User: What surface does this nanobody cover on its target, the molybdopterin synthase sulfur carrier subunit?

Model: The modelled site spans two helical stretches, a strand and adjoining loops, mixing hydrophobic side chains with charged and polar ones. All structures and binding outcomes here are computational estimates, with no measurement behind them.

User: Here are the sequences.

Target: MDDLGSDIKAVKIKLLFFGSLAESMGEREIEVVLSKGTTISQLLDRFQLSDIVNNGVKVAINGEIIQNHGEIIADSSEVAFLPPFSGG

Starting nanobody: EVQLVESGGGLVQPGGSLTLSCAASGFSIRYWNMAWYRQAPGKKRELVAGIDNRGSTKYMDSVKGRFTISRDNAKNSVYLQMNSLRAEDTAVYYCARLFSIDTGGISNVTSWGQGTLVTVSS

Here is the predicted structure of the unmutated complex.
């Protein structure tokens, strides 16, 4: 049995904001601690980022764009927020 | 750099009104939850009113019906209209940028203003 009762396991991750999003957010990088098992959707809700993703900002984990926001975020992940390319 | 600058504090008689303003720079408030906190001498800093990035508001019980928080994303500003002021409203009022307004705790605050003093004198 790997569950040790009252101990809460946590992961530490980086949120990265690129391009004009970094300027609009006022941050390029934020280090956060999440409960083990936190999904991308839960991260977005906790940090009030759902609206920017709904407006076309893409989410990448460790350089890979992720479509399934039900995916659990692993320890030491880099979660990048990538604004859409300008193109009209 | 991220800055929050409060203004509009002052001396007012009980029953009076004041409008506090918070001008933000270095970021766009449209993506952030914003709040007013206050701190009276010798007391803990406490949430007065919050407004999320969708415009939904939350108030501490003692100010409901008297205070109104609002935001103007185009002017990058947040306001607190304070009516029917009481002596217990005397405090330094702080504008705050934060991730969540649900708990009212200061651990959610990512940036603070310098504060503006409101004195309600009987």
């Amino acid at each position: 049995m790997d569950d040790l009762g009252s101990d809460i396991k946590a992961v530490k991750i980086k949120l990265l904001f690129f391009g004009s999003l970094a300027e609009s957010m006022g941050e390029r990088e934020i280090e956060v601690v999440l409960s083990k098992g936190t999904t991308i959707s839960q991260l977005l809700d906790r940090f009030q980022l759902s609206d920017i993703v709904n407006n076309g900002v893409k989410v990448a984990i460790n350089g890979e764009i992720i479509q399934n926001h039900g995916e659990i975020i692993a320890d030491s992940s880099e979660v990048a927020f990538l604004p859409p390319f300008s193109g009209g | 750099e991220v800055q929050l600058v409060e203004s509009g504090g002052g001396l007012v008689q009980p029953g009076g009104s004041l409008t506090l303003s918070c001008a933000a720079s270095g970021f766009s408030i449209r993506y952030w939850n914003m709040a007013w906190y206050r701190q009276a001498p010798g007391k803990k800093r406490e949430l007065v009113a919050g407004i999320d990035n969708r415009g939904s508001t939350k108030y501490m019980d003692s100010v409901k019906g008297r205070f109104t928080i609002s935001r103007d994303n185009a002017k990058n500003s947040v306001y607190l209209q304070m009516n029917s002021l009481r002596a217990e409203d005397t405090a330094v009022y702080y504008c705050a940028r934060l991730f969540s307004i649900d708990t009212g705790g200061i651990s959610n605050v990512t940036s603070w203003g310098q504060g503006t003093l409101v004195t309600v004198s009987s």

What happens with F to S at position 27 in the binder's CDR1, together with R to K at position 54 in CDR2?

Model: This variant ranks lower than the start. Neither design can be placed reliably on the target, so contacts offer no explanation, and the pairing hides each substitution's share.

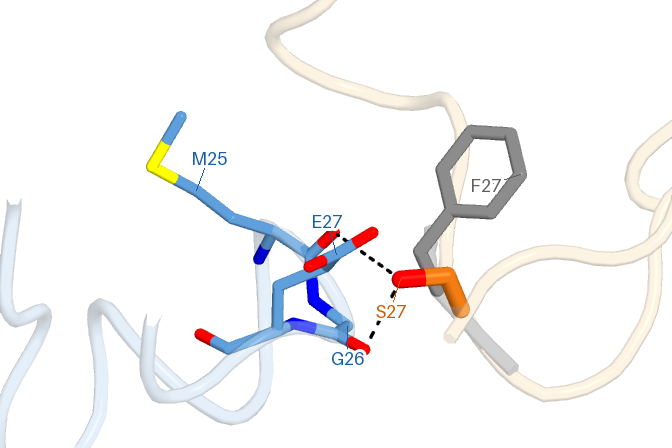
F to S at position 27 near target M25, G26 and E27, with the old side chain gray, the new one orange and target residues blue. Throughout, dashed lines are the polar contacts of just the one model drawn; only those that persist from model to model count as bonds in the text.

User: And F to S at position 27 alone?

Model: It also comes out behind in the prediction, again without a dependable binding arrangement. Trading the aromatic ring for a small polar group is enough to lower the ranking. The start remains the current lead.

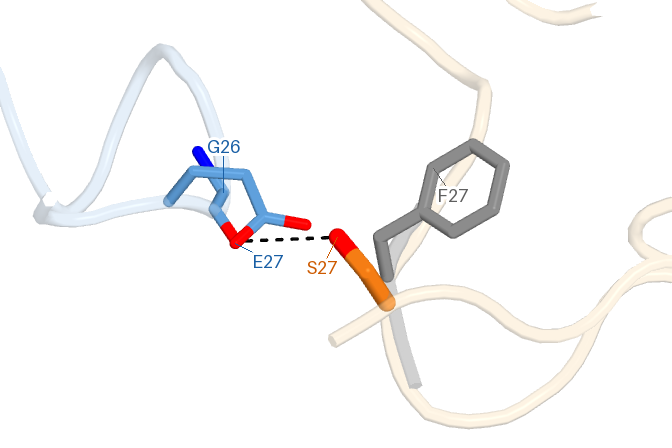
F to S at position 27, overlaid near target G26 and E27.

User: What about R to F at position 30, in CDR1?

Model: That is expected to help. The nanobody now takes a well-defined position, with F30 resting against target Q48. A flat ring can lie along a glutamine side chain, which may suit this spot better than a flexible, charged arginine. This variant becomes the current lead.

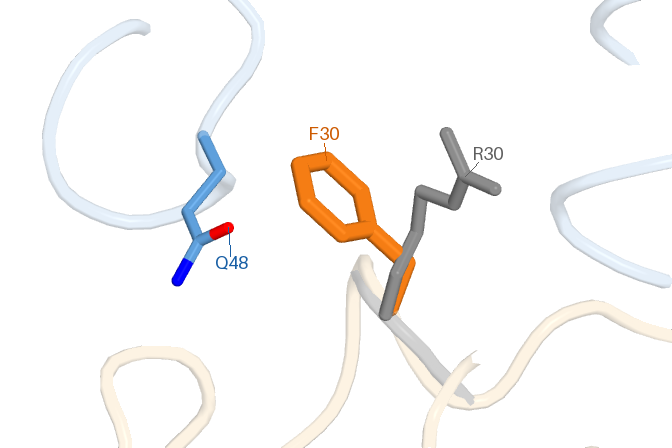
R to F at position 30, overlaid beside target Q48.

User: How does F to K at position 30 compare?

Model: It is predicted to be harmful. The packing against target Q48 disappears, and lysine finds no lasting partner. Since arginine also trails phenylalanine, long, positively charged side chains seem a poor match here. F30 stays.

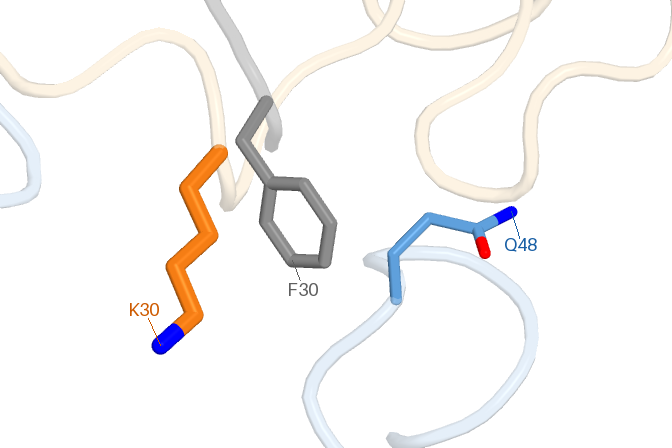
F to K at position 30, beside target Q48.

User: And F to W at position 30?

Model: The ranking is about the same, so F30 is kept. Tryptophan holds no consistent contact with the target, which means packing on Q48 cannot be the whole explanation. Across the four residues tried, aromatic character looks like the shared advantage.

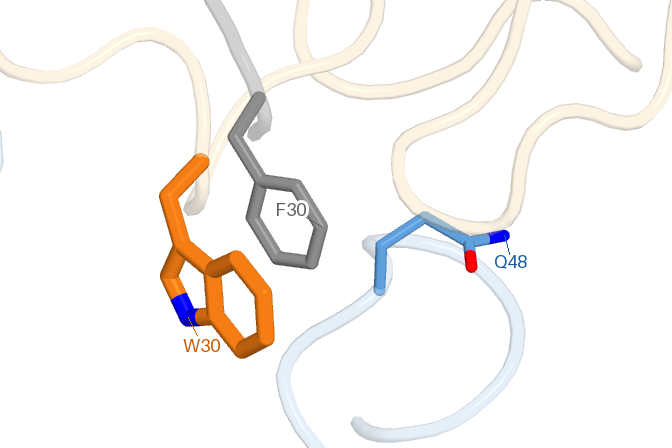
F to W at position 30, with target Q48.

User: What does R to N at position 97 do in CDR3?

Model: It is predicted to be severely damaging. In the current lead, R97 forms a salt bridge with target E27; with asparagine, the whole binder's placement becomes uncertain. The short, neutral side chain presumably cannot replace arginine's reach and charge. R97 is retained.

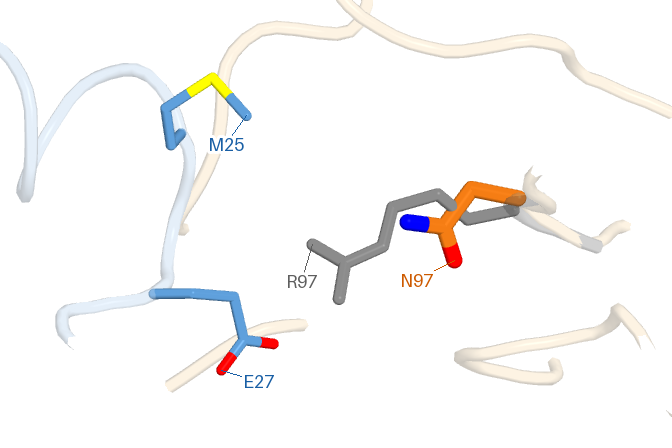
R to N at position 97, overlaid near target M25 and E27.

User: Back in CDR1, what about F to W at position 27?

Model: This is expected to hurt. F27 only grazes target E23, S24, M25 and G26, yet the tryptophan variant has no reliable docking position. Such light contacts hardly explain the loss. Perhaps phenylalanine supports the loop's shape in a way the larger ring cannot.

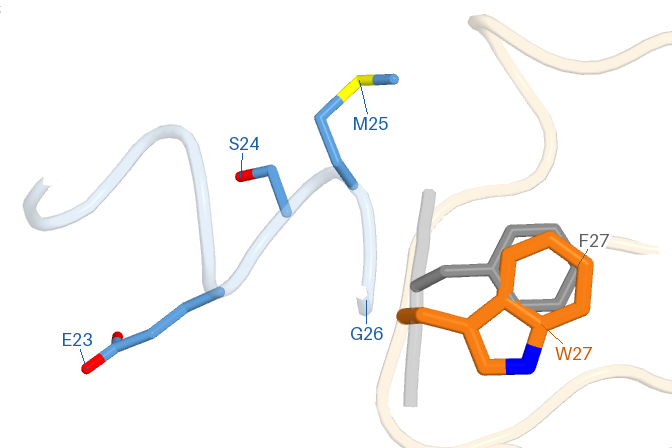
F to W at position 27, near target E23, S24, M25 and G26.

User: And F to I at position 27?

Model: That variant ranks far lower. The light touch on the same target stretch again gives way to an uncertain placement. Isoleucine is hydrophobic but branched near the backbone, and with serine and tryptophan also behind, phenylalanine's particular shape appears to matter. The current lead keeps F27.

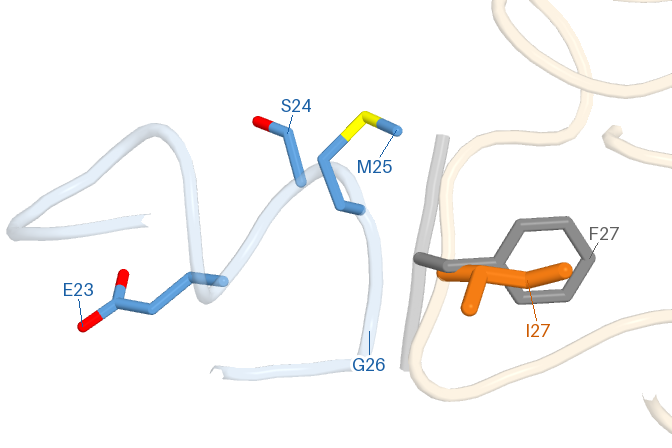
F to I at position 27, alongside target E23 through G26.

User: How does T to V at position 103, in CDR3, fare?

Model: It is predicted to be harmless, with no clear gain. Threonine has no stable target contact, whereas valine, with a methyl replacing the hydroxyl, meets target V33. The binder also shifts, so the new hydrophobic contact is not the only difference. T103 stays.

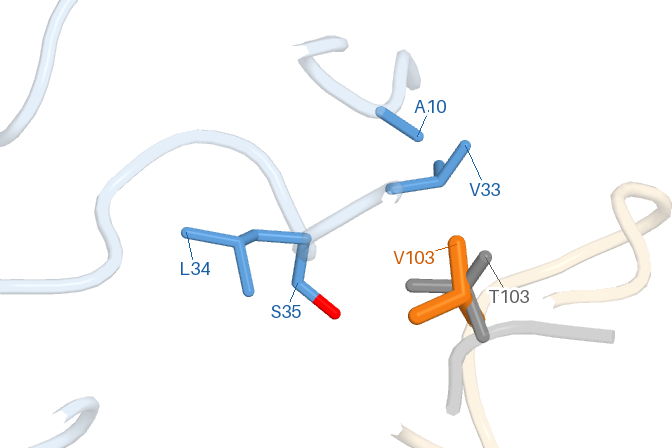
T to V at position 103, with target A10, V33, L34 and S35.

User: What about S to Q at position 100, in the same loop?

Model: It comes out level in the prediction. Serine brushes target R46 and F47, while the longer glutamine hydrogen bonds to the backbone of target V33. The cost of immobilizing a flexible side chain and stripping its water may cancel that gain. The substitution is not carried forward.

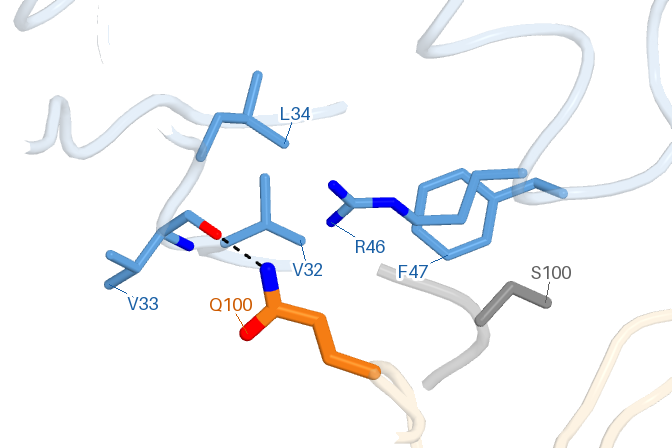
S to Q at position 100, among target V32, V33, L34, R46 and F47.

User: And S to R at position 28, in CDR1?

Model: This is predicted to be tolerated, leaving the current lead unchanged. Both residues make a backbone-to-backbone hydrogen bond with target S24, an interaction that needs no particular side chain. Arginine also leans against S24, without evident benefit.

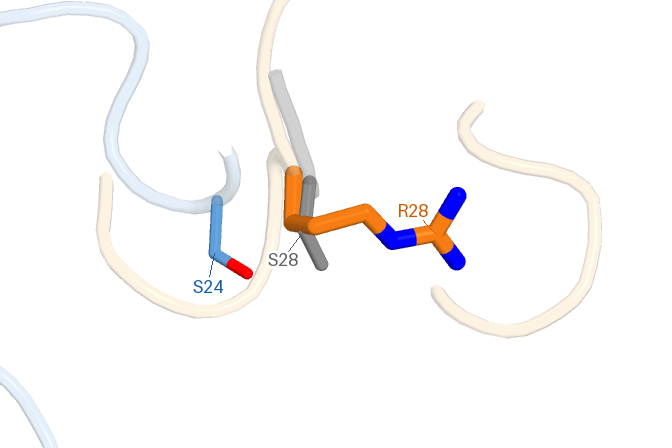
S to R at position 28, beside target S24.

User: What follows from I to V at position 101, in CDR3?

Model: The variant ranks about equally. Isoleucine lies against target L34 and F47, and valine, one carbon smaller, loses that packing. Those contacts therefore seem to contribute little. I101 remains.

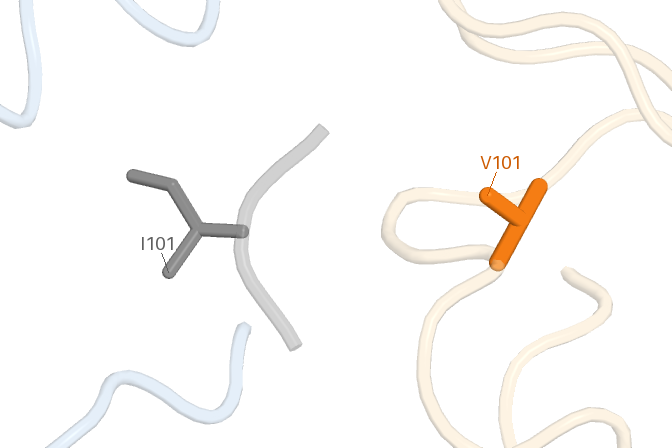
I to V at position 101, with the old binder overlaid on the new pose.

User: What about S to P at position 100?

Model: It comes out far ahead in the prediction and becomes the current lead. Where serine only skims target R46 and F47, proline sits against both. Its ring offers a nonpolar surface and restricts the backbone, which may hold CDR3 in a suitable shape. The gain comes despite two losses elsewhere: binder W32 no longer packs against target I30, nor binder F99 against target F47.

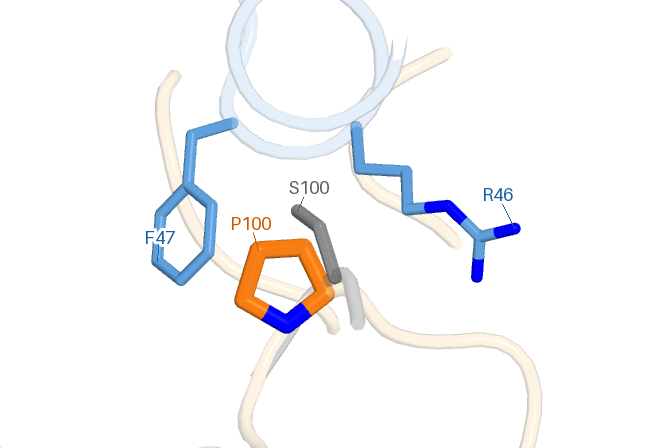
S to P at position 100, with target R46 and F47.

User: How about R to K at position 54 together with F to L at position 99, in CDR3?

Model: The pair is predicted to be advantageous, and both enter the current lead. R54 hydrogen bonds to the backbone of target D45 and lies against D45 and Q48. Lysine keeps the hydrogen bond and trades the packing for a salt bridge with D45. F99 contacts target I30 and V32, while the smaller leucine keeps only V32, and binder W32 regains I30. Better charge pairing or a better hydrophobic fit could be responsible, but neither substitution is tested alone on this lead.

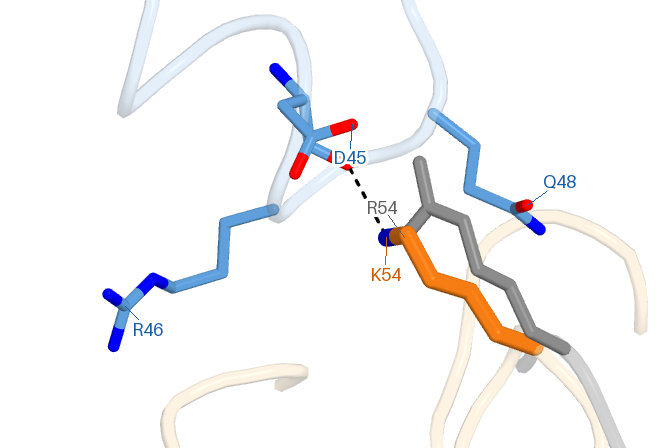
R to K at position 54, near target D45, R46 and Q48.

User: What happens with K to D at position 54 plus I to S at position 101?

Model: Together they are expected to hurt, so neither is kept. Aspartate loses both the hydrogen bond and the salt bridge to target D45, and only just reaches Q48. I101, by now in slight contact with target V33, L34 and R46, gives way to a serine with no persistent contact. Placing a negative charge near D45 is the likelier cause, though this variant does not isolate it.

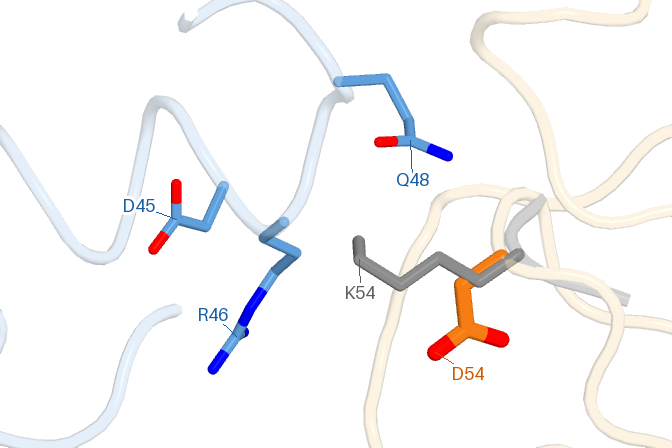
K to D at position 54, near target D45, R46 and Q48.

User: And S to D at position 28 with I to T at position 101?

Model: The combination is predicted to be neutral, and the current lead stands. D28 preserves the backbone hydrogen bond with target S24, while T101 gives up isoleucine's faint contacts. Elsewhere, binder Y31 gains packing against target Q48, and binder R97 against target E27, with no net advantage.

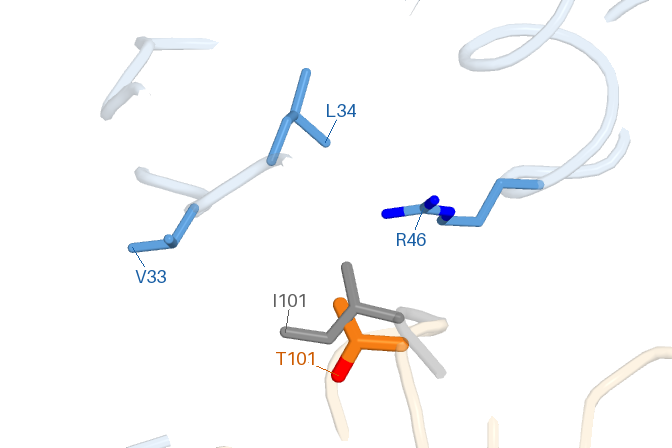
I to T at position 101, with target V33, L34 and R46.

User: Which design ranks highest overall?

Model: The one combining F30, K54, L99 and P100. It ranks far above the start and has a confidently predicted interface.

Its sequence: EVQLVESGGGLVQPGGSLTLSCAASGFSIFYWNMAWYRQAPGKKRELVAGIDNKGSTKYMDSVKGRFTISRDNAKNSVYLQMNSLRAEDTAVYYCARLLPIDTGGISNVTSWGQGTLVTVSS

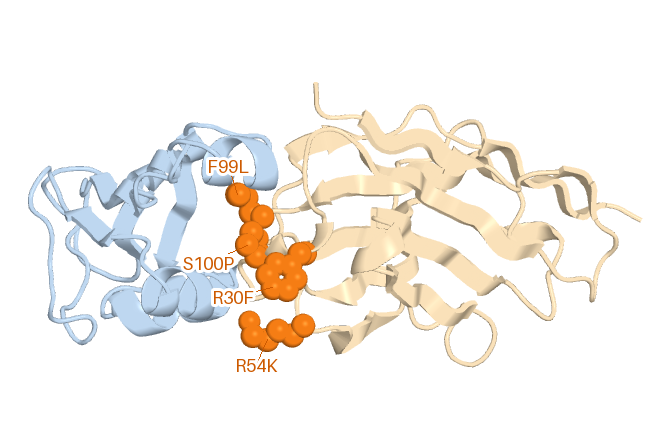
The whole final complex, with the target pale blue, the binder pale orange and side chains that differ from the start as orange spheres.

User: What does this target want from a binder?

Model: The predictions favor hydrophobic packing flanked by complementary charges. In CDR3, that means proline at 100 against target R46 and F47, and arginine at 97 paired with target E27. Lysine at 54 beside target D45 and leucine at 99 on target V32 are favored as a pair. In CDR1, the preference is for an aromatic residue at 30 and phenylalanine at 27.

Other modelled contacts go untested by substitution. Binder Y31 and W32 cover the patch around target M25, binder V2 meets target G26, binder N53 hydrogen bonds with target R46 and Q48, and binder D102 forms a salt bridge with target R46.

Binder positions 28, 101 and 103 accept some variation, and an extra contact alone need not improve predicted binding. The predictions argue against replacing F27, removing the long positive side chain at 97, putting a positive charge at 30 and, less certainly, putting a negative charge at 54.